Predicted effects of sequence changes in a three-helix minibinder against a Paenibacillus inositol phosphatase

The target was an inositol phosphatase from Paenibacillus, possibly one domain of it. The binder was a 74-residue minibinder. Structures and binding effects alike were computed by a structure prediction model that scored the interface; nothing was measured.

Target sequence: MTGIDIAFCTRLLKEVGDDLYAKFAETRGTPPHDFEELAQRFRQLNDQAEEAIRSALQTNYPAIRWSDGEFDLEEQQHAMRSGDYWICDPMDGAFHFFQGFTFWSTALCLIRDGVPVFSAVYDPCHRELFHAVQGEGAYLNGVRIAAGKKQELKHAVVATSHPTQVSKDGTLLQTVQGLSRVMSRSMITRMLGSVSLQLAYVASGRLDAYWEHGNDTFDWLPGALLVQEAGGKVTDTEGRLFGQGPGGIAAASRTLHPQLVAALQEEAV

Starting design: MERFLRSLSRRGRRLYRKLAKFHDRFRDNAEEELDEARRSGSSSEAVRELEAELRRMEEVFERMIREADEEARR

Backbone model:
């Protein structure tokens, strides 16, 4: 179906993620002191991990493009619409990595003609590999998983993320408003770290739902496929088709999804 | 900054997005220290040092993004 060896791809992520874990464990007590140190350490580790994944995938699948090198944002949107290409985030949740907190991941996604057809998200801290192939379900360490079974949002554990830009584009205000609306209608809310892992946790039923405003679609794609293949539903925050612009993401079990979307539109109680 | 972002490759924009959260937090903290120094009547030299630190942080951020973008274009 996908034309790739799933076991090879998942093993590759485990190997690279475990190498990152060795650095995490070694440096856990020594967070960066300033932005320059953080940026240098991040770039070094991220680039090494990315190159390891990229080179192995290019060697084994030379016809599948790597999602980099494009100059124009419009060209990137065109690349999403046709052909095969990889999206890779070697260190999703890098802030957690450098602060010594768990809940960061290595993520890989194959996009075919604009649609995710394979994803894998590896959590080296807990040795948990989530993967999905379109139409074949979602798995954790080879065991099939499913989104949660709760029937009412008031019992739900719902997650979101700290906005990428605190003082720009209005995303902070949207996040605060969303928190107010969801917290008043759910059991508890969380910001756990890696978005890929939070979505994987929705796919496995550990979290009941996830939302985020903004337009970080490339960061959401690996986890979105996991949720969908686990029987959940993924849309933007207004319930519309996911990935069509800056409408964010709303991912949940199928039962809870419409309740989440409604909550995001309603004033806090 | 928006023209800068539009000129970047996908790799440059991805690196920007991943570092921006860290950069914004460091920048916001530095700006608050600068505002507090101004409100408390700190010396002109102390204020200038904080301003210089902020400028250096911005220069480092932009340089790293630009370097990654140049590598992607090869």
């Amino acid at each position: 179906m996908t034309g790739i060896d799933i076991a090879f791809c998942t093993r590759l992520l485990k190997e690279v993620g475990d190498d990152l874990y060795a650095k995490f464990a070694e440096t856990r007590g020594t967070p960066p002191h300033d932005f320059e140190e953080l940026a240098q350490r991040f770039r070094q580790l991220n680039d090494q991990a990315e190159e390891a994944i990229r080179s192995a995938l290019q060697t084994n699948y030379p016809a599948i493009r790597w999602s980099d090198g494009e100059f124009d944002l419009e060209e990137q949107q065109h690349a999403m619409r046709s052909g095969d290409y990889w999206i890779c985030d070697p260190m999703d949740g890098a802030f957690h990595f450098f602060q010594g907190f768990t809940f960061w991941s290595t993520a890989l996604c194959l996009i075919r003609d604009g649609v995710p057809v394979f994803s894998a998200v590896y959590d080296p801290c807990h040795r948990e590999l989530f993967h999905a192939v379109q139409g074949e379900g979602a798995y954790l360490n080879g065991v099939r998983i499913a989104a949660g079974k709760k029937q009412e949002l008031k019992h739900a554990v719902v997650a979101t993320s700290h906005p990428t830009q605190v003082s720009k584009d209005g995303t902070l205000l949207q996040t605060v408003q969303g928190l107010s609306r969801v917290m008043s209608r759910s059991m508890i809310t969380r910001m756990l770290g890696s978005v890929s892992l939070q979505l994987a946790y929705v796919a496995s039923g550990r979290l009941d739902a996830y939302w985020e405003h903004g337009n970080d679609t490339f960061d959401w794609l690996p986890g979105a496929l996991l949720v969908q293949e686990a029987g959940g539903k993924v849309t933007d925050t207004e319930g519309r088709l996911f990935g069509q612009g800056p409408g964010g993401i709303a991912a949940a079990s199928r039962t809870l999804h419409p309740q989440l979307v409604a909550a995001l539109q309603e004033e806090a109680v | 900054m928006e023209r800068f972002l539009r000129s970047l490759s996908r790799r440059g924009r991805r690196l920007y997005r991943k570092l921006a959260k860290f950069h914004d937090r460091f920048r916001d903290n530095a700006e608050e220290e600068l505002d507090e120094a101004r409100r408390s009547g700190s010396s002109s030299e102390a204020v200038r040092e904080l301003e210089a630190e902020l400028r250096r942080m911005e220069e480092v951020f932009e340089r790293m993004i630009r370097e990654a973008d140049e590598e992607a274009r090869r």

In the modelled complex, helices 2 and 3 of the binder lay against the target. Binder Leu19, Phe22, His23 and Phe26 on helix 2, with Met57, Val60 and Phe61 on helix 3, gathered around target Phe35. Leu15 and Lys18 reached target Phe42. Charged pairs surrounded this greasy centre: binder Arg11 with target Asp47, Arg17 with Asp216, Lys18 with Asp89, and both Glu67 and Glu71 with Arg43. This design was the first baseline.

1. The candidate carried Arg11Leu and Ala68Tyr. Arg11, on helix 2, formed a salt bridge with target Asp47 and lay against Asp68; Ala68, on helix 3, made slight contact with target Arg43. Introducing the two changes gave a predicted decline in binding, and the baseline stood. The model did not settle on a pose, so the new contacts are unknown. Leucine has no charge to offer Asp47, which may have contributed.

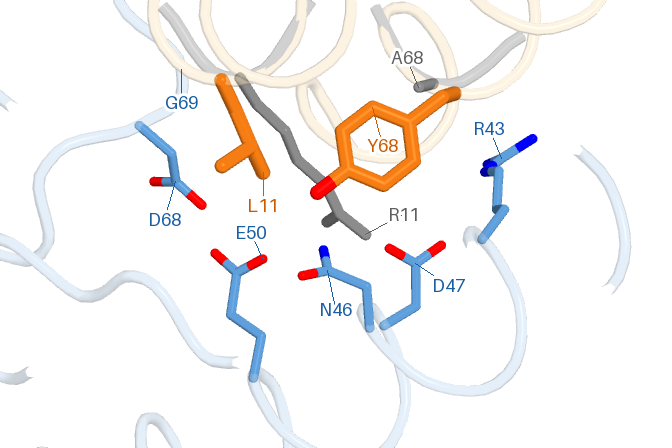
Arg11Leu and Ala68Tyr laid onto the earlier design's pose, with target Arg43, Asn46, Asp47, Glu50, Asp68 and Gly69; old side chains are gray, new ones orange and target residues blue. The close-ups each come from a single predicted structure, whose polar contacts are dashed; the text follows the consensus of the predictions, so the two can differ.

2. The next candidate combined Ser9Tyr and Met64Lys. Ser9, in the loop before helix 2, lightly touched target Glu70, Phe71 and Gln76, while Met64 on helix 3 rested on Ala39 and Gln40. Ser9Tyr with Met64Lys: a far worse binder, by prediction. The baseline was kept. No reliable placement was obtained, but lysine may have put an unwelcome positive charge near target Arg43.

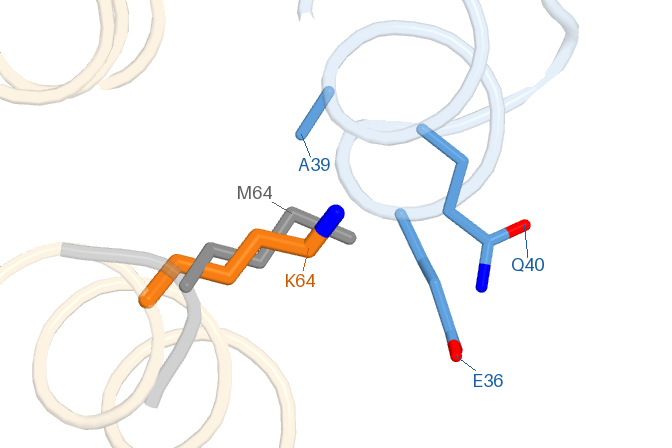
Met64Lys laid onto the earlier design's pose, with target Glu36, Ala39 and Gln40.

3. This candidate paired Arg11Tyr with Arg14Thr, both on helix 2. Arg11 held its salt bridge with target Asp47, and Arg14 lightly touched Ser67, Ile87 and Cys88. Relative to the baseline, the pair made the predicted interaction much weaker, and neither change was retained. The variant's contacts could not be read with confidence. Both changes removed positive charge from a side of the binder facing target acids, a plausible cause.

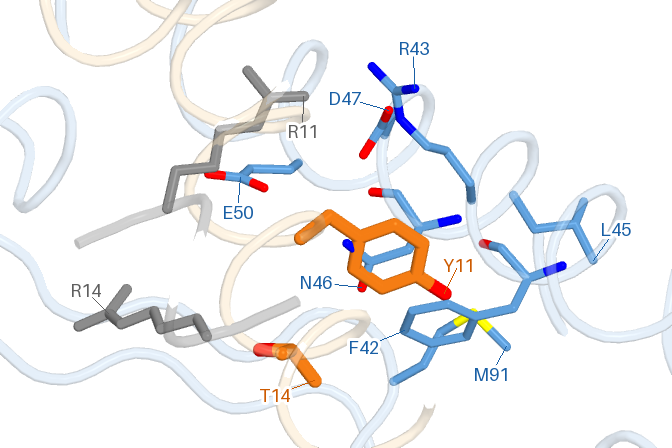
Arg11Tyr and Arg14Thr laid onto the earlier design's pose, with target Phe42, Arg43, Leu45, Asn46, Asp47, Glu50 and Met91.

4. Leu19Val and Arg25Gln were tested together on helix 2. Leu19 packed against target Phe35, Ala39 and Phe42; Arg25 grazed Val166. In this binder, the two changes reduced predicted binding, and the baseline remained in place. The new pose was uncertain. Valine is greasy but shorter than leucine, so it may have filled the space between the phenylalanines less well.

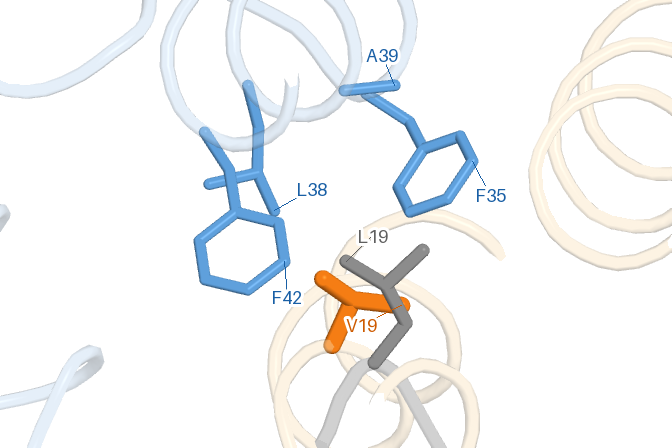
Leu19Val, with target Phe35, Leu38, Ala39 and Phe42.

5. The candidate carried Leu15Tyr on helix 2 and Met57Gly on helix 3. Leu15 sat against target Phe42 and Arg43, and Met57 against Phe35. With both introduced, binding to the target was expected to weaken, and the baseline was not replaced. Again the contacts were unresolved. Glycine has no side chain with which to cover Phe35, and tyrosine may have been too bulky for leucine's place.

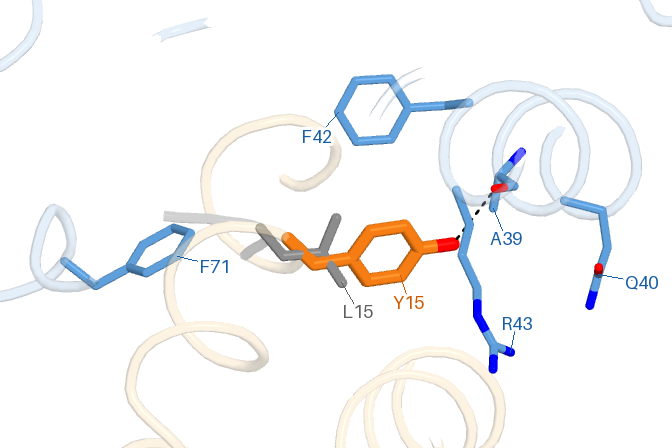
Leu15Tyr, with target Ala39, Gln40, Phe42, Arg43 and Phe71.

6. Four helix 3 changes were made at once: Val60Leu, Met64Arg, Glu67Arg and Ala68Ile. Val60 touched target Phe35 and Glu36, Met64 touched Ala39 and Gln40, Glu67 formed a salt bridge with Arg43, and Ala68 brushed Arg43. The variant's predicted affinity probably sank far below the baseline, which was kept. Without a trustworthy pose, the effects cannot be separated. Replacing Glu67 with arginine would, however, set positive charge against positive Arg43.

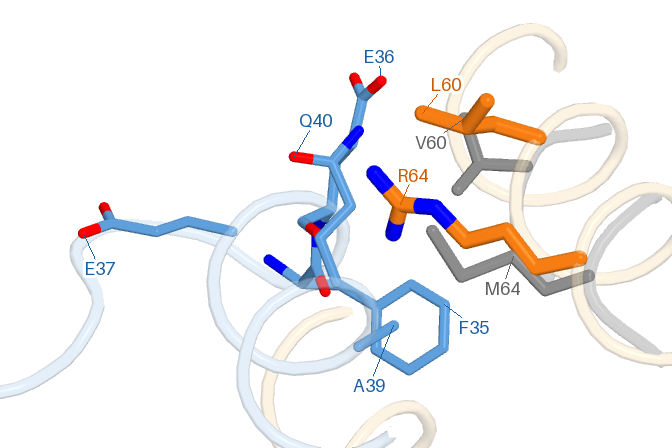
Met64Arg and Val60Leu laid onto the earlier design's pose, with target Phe35, Glu36, Glu37, Ala39 and Gln40.

7. This candidate changed four helix 2 residues: Phe22Leu, His23Tyr, Phe26Tyr and Asp28Asn. Phe22 packed on target Phe35, Leu38, Ala94 and Phe95; His23 on Phe35; Phe26 on Asp34 and Phe35. Asp28 had no steady contact. Introducing the four changes gave a predicted improvement in binding, and all were carried forward. The binder shifted in its modelled pose. Leu22 touched Leu38, Phe42 and Phe95, Tyr23 stayed on Phe35, Tyr26 added Leu38, and Asn28 met Val166. Elsewhere Lys21 gained a salt bridge with Asp219, while Arg11 lost the one with Asp47. The new side chains probably suited the greasy surface, but no single change can be credited.

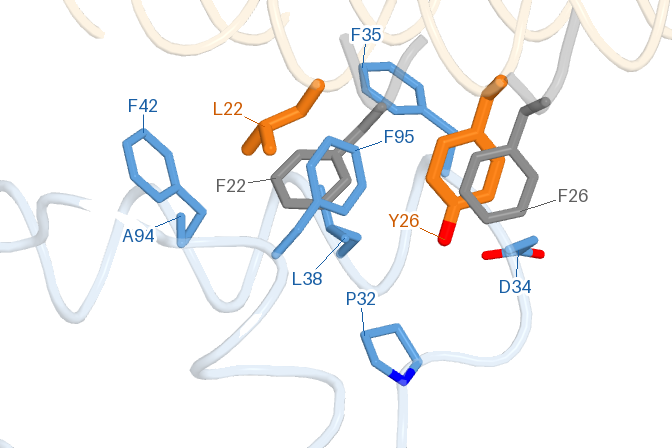
Phe22Leu and Phe26Tyr, with target Pro32, Asp34, Phe35, Leu38, Phe42, Ala94 and Phe95.

8. Arg10Pro and Asp24Asn were added to the new baseline. Arg10, at the start of helix 2, lay on target Asp68, and Asp24 lightly touched Thr164 and Gln165. Arg10Pro with Asp24Asn: a better binder, by prediction. Both changes were carried forward. Pro10 and Asn24 kept the contacts of the residues they replaced; Lys18 newly packed on Asp89, while Arg14 left Asp68. These small differences do not explain the gain.

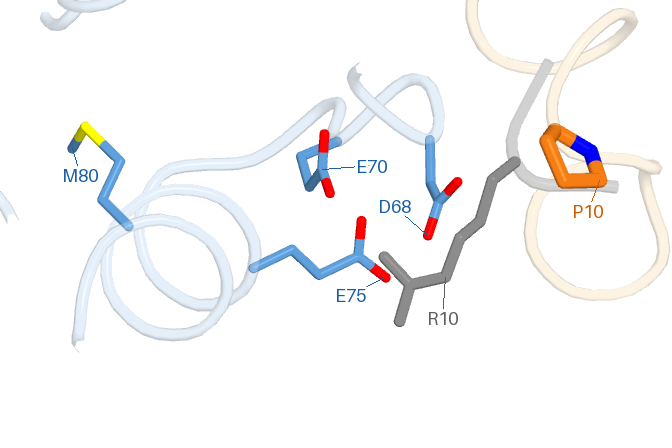
Arg10Pro, with target Asp68, Glu70, Glu75 and Met80.

9. The candidate combined Lys18Gln and Glu31Pro on helix 2. Lys18 packed on target Phe42 and Asp89, formed a salt bridge with Asp89 and hydrogen-bonded to the backbone of Met91; Glu31 barely met Ser167. Relative to the baseline, the pair made the predicted interaction much weaker, and it was set aside. Gln18 kept only Phe42, and Pro31 had no steady contact. Loss of the positive charge facing Asp89 is a likely factor, though Glu31Pro may have contributed.

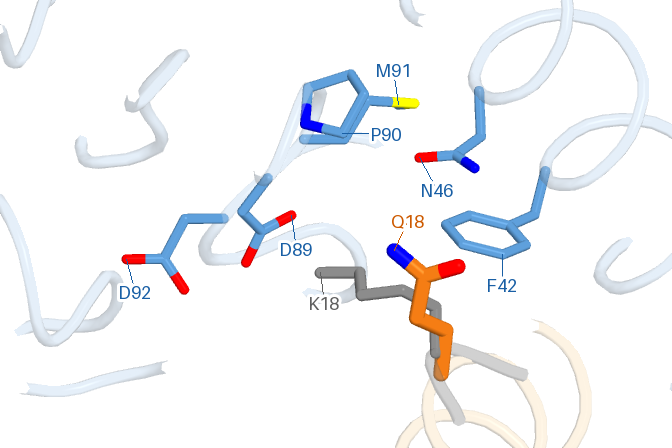
Lys18Gln, with target Phe42, Asn46, Asp89, Pro90, Met91 and Asp92.

10. Arg25Leu on helix 2 was joined by Met64Thr on helix 3. Arg25 packed on target His162, and Met64 on Ala39 and Gln40. In this binder, the two changes boosted predicted binding, and both were carried forward. Leu25 moved onto Phe95 and Thr164, Thr64 touched Ala39 and Arg43, and Asn24 gained a hydrogen bond to the backbone of Thr164. A greasy side chain against Phe95 probably helped, but the share of each change is unknown.

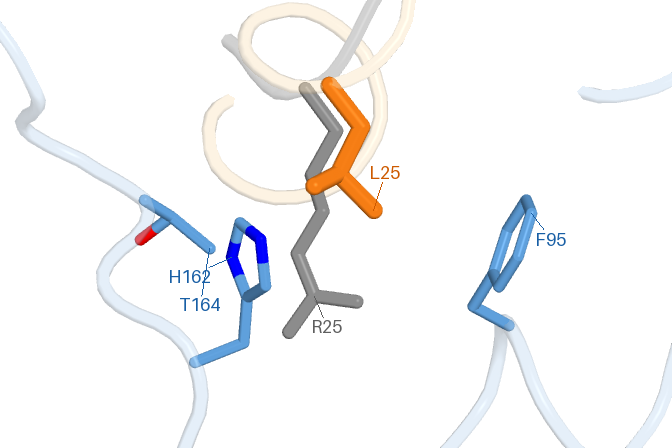
Arg25Leu, with target Phe95, His162 and Thr164.

11. Lys21Arg and Leu25Asp were tested together. Lys21 packed on target Thr164 and formed salt bridges with Asp216 and Asp219; Leu25 packed on Phe95 and Thr164. With both introduced, binding to the target was expected to weaken greatly, and the baseline held. Arg21 preserved both salt bridges, whereas Asp25 had no steady contact. The likelier cause was therefore the charged aspartate replacing a greasy residue beside Phe95.

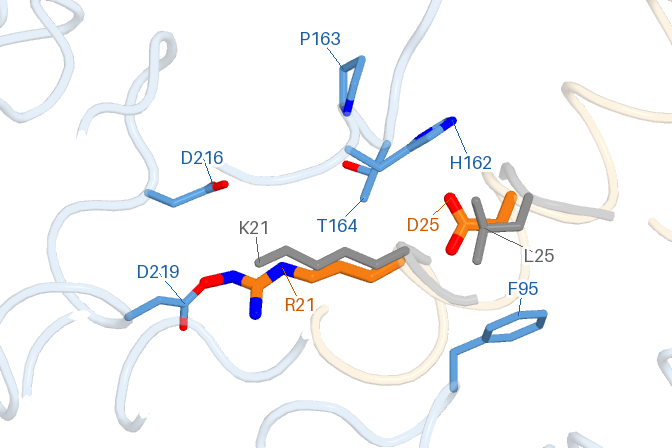
Lys21Arg and Leu25Asp, with target Phe95, His162, Pro163, Thr164, Asp216 and Asp219.

12. The candidate carried Glu2Gln on helix 1 and Phe61Ala on helix 3. Glu2 had no steady contact, while Phe61 packed on target Phe35. The variant's predicted affinity probably sank far below the baseline, which was retained. Ala61 still touched Phe35, but with a much smaller side chain. That loss of greasy surface is the likelier reason, since residue 2 was away from the target in both models.

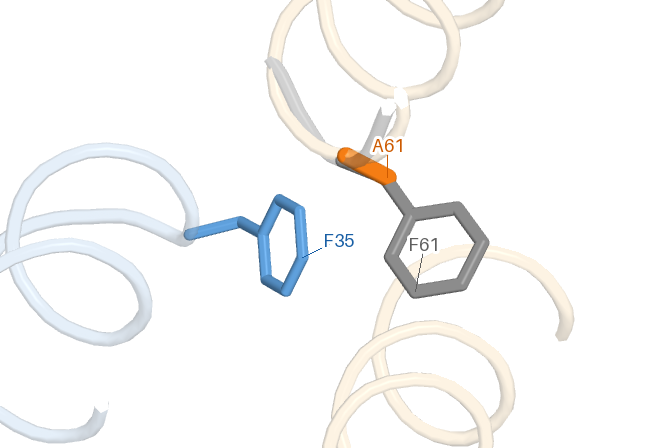
Phe61Ala, with target Phe35.

13. Leu15Ala and Arg27Asn were placed on helix 2. Leu15 packed on target Phe42 and Arg43; Arg27 had no steady contact. Introducing them gave a large predicted decline in binding, and neither was kept. Ala15 made no steady contact, and Asn27 made none either. Alanine was probably too short to reach Phe42.

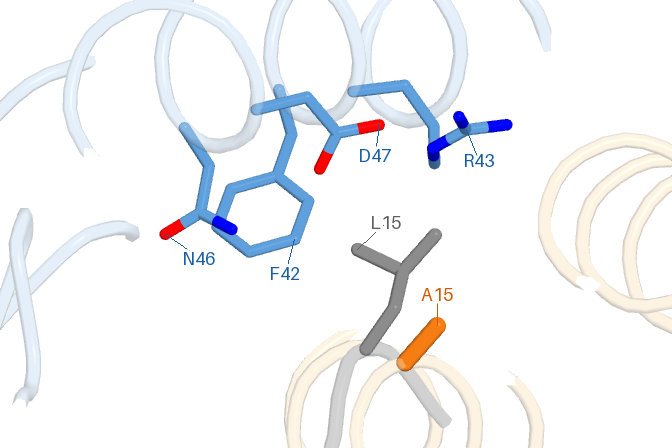
Leu15Ala, with target Phe42, Arg43, Asn46 and Asp47.

14. This candidate paired Leu19Glu on helix 2 with Glu71Asp on helix 3. Leu19 packed on target Phe35, Ala39 and Phe42, and Glu71 formed a salt bridge with Arg43. Leu19Glu with Glu71Asp: a worse binder, by prediction. The baseline was unchanged. Glu19 gained a salt bridge with Arg43 but kept only Phe42 of its greasy contacts, and the shorter Asp71 lost its hold on Arg43. The new charge probably did not repay the lost greasy packing.

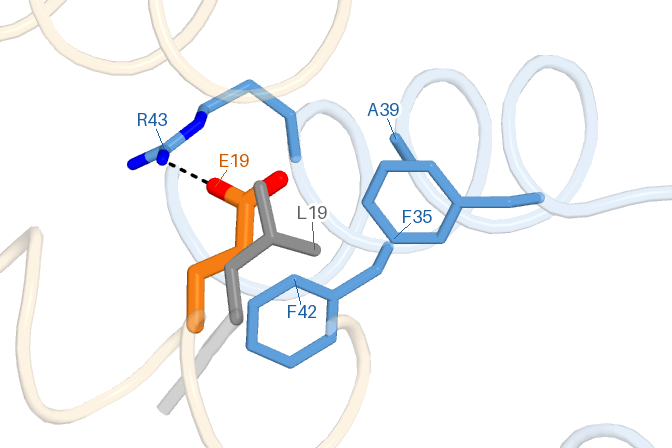
Leu19Glu, with target Phe35, Ala39, Phe42 and Arg43.

15. Leu22Asn and Leu25Phe were introduced on helix 2. Leu22 packed on target Leu38, Phe42, Ala94 and Phe95, and Leu25 on Phe95 and Thr164. Relative to the baseline, the pair made the predicted interaction much weaker, and it was not adopted. Asn22 kept only Leu38, and Phe25 had no steady contact. Polar asparagine was a poor match for this greasy patch, and the larger Phe25 may also have fitted badly.

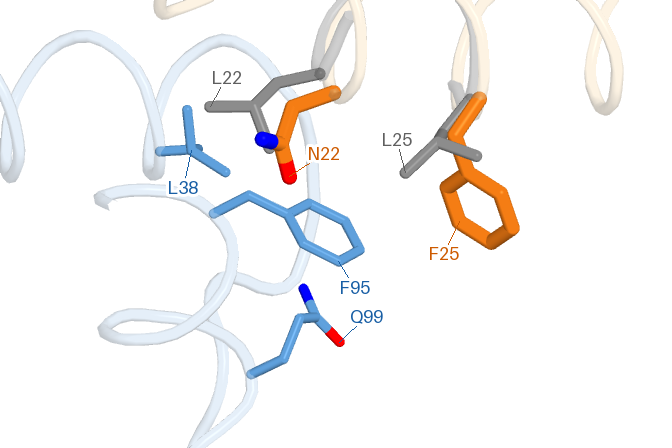
Leu22Asn and Leu25Phe, with the old binder laid onto the new pose and target Leu38, Phe95 and Gln99.

16. The candidate combined Lys18Arg on helix 2 with Val47Ile on helix 3. Lys18 packed on target Phe42 in the current baseline, and Val47 had no steady contact. In this binder, the two changes boosted predicted binding, and both were carried forward. Arg18 stayed on Phe42 and gained a hydrogen bond to the backbone of Cys88; Ile47 remained without contact. Arg13 also newly met Asp68 and Phe71. Arginine kept the positive charge and added a polar contact, a plausible reason, though Val47Ile was not tested alone.

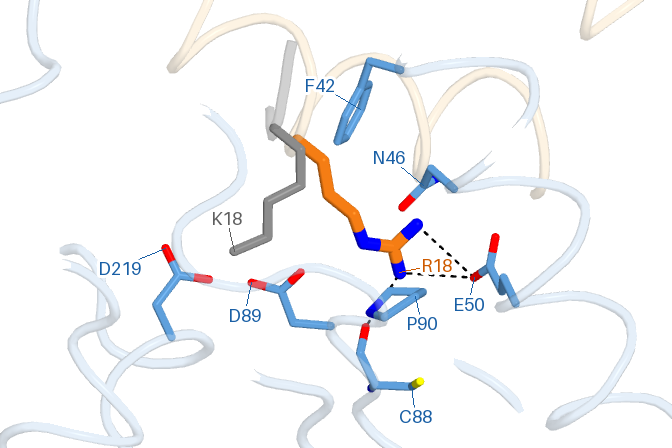
Lys18Arg, with target Phe42, Asn46, Glu50, Cys88, Asp89, Pro90 and Asp219.

The last baseline was the best design overall, and it was predicted to bind far better than the starting design. It carried Arg10Pro, Lys18Arg, Phe22Leu, His23Tyr, Asp24Asn, Arg25Leu, Phe26Tyr, Asp28Asn, Val47Ile and Met64Thr. The model was confident of its interface.

Best design: MERFLRSLSPRGRRLYRRLAKLYNLYRNNAEEELDEARRSGSSSEAIRELEAELRRMEEVFERTIREADEEARR

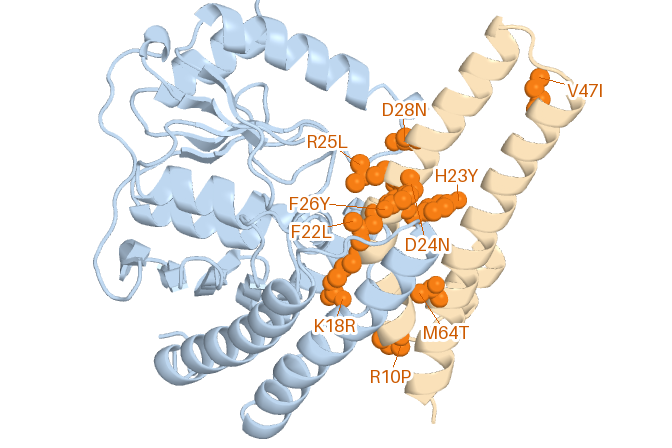
The whole final complex, with the target pale blue, the binder pale orange and the side chains that differ from the start shown as orange spheres.

What this target wants from a binder, according to the predictions, is a greasy core on helix 2 framed by matched charges. Leucine was favored at positions 15, 19, 22 and 25, facing target Phe35, Leu38, Phe42 and Phe95. Shorter, polar or acidic replacements there all appeared in weaker candidates, as did the bulkier Leu15Tyr and Leu25Phe, though always alongside another change. Tyrosine served at 23 and 26, and a full-sized Phe61 appeared important against Phe35.

Around that core, the predictions favored positive charge at 18 and 21, near target Asp89, Asp216 and Asp219. Arg11 and Arg14 also looked worth keeping near Asp47 and Glu50, although the Arg11 salt bridge was absent from one improved pose. Glutamates at 67 and 71 suited target Arg43. Position 64, close to that same arginine, accepted small, uncharged threonine, while lysine and arginine there appeared only in much weaker candidates. The main things to avoid were charged or polar side chains in the greasy core, and positive charge facing Arg43. Because changes were tested in groups, these remain inferences about each position.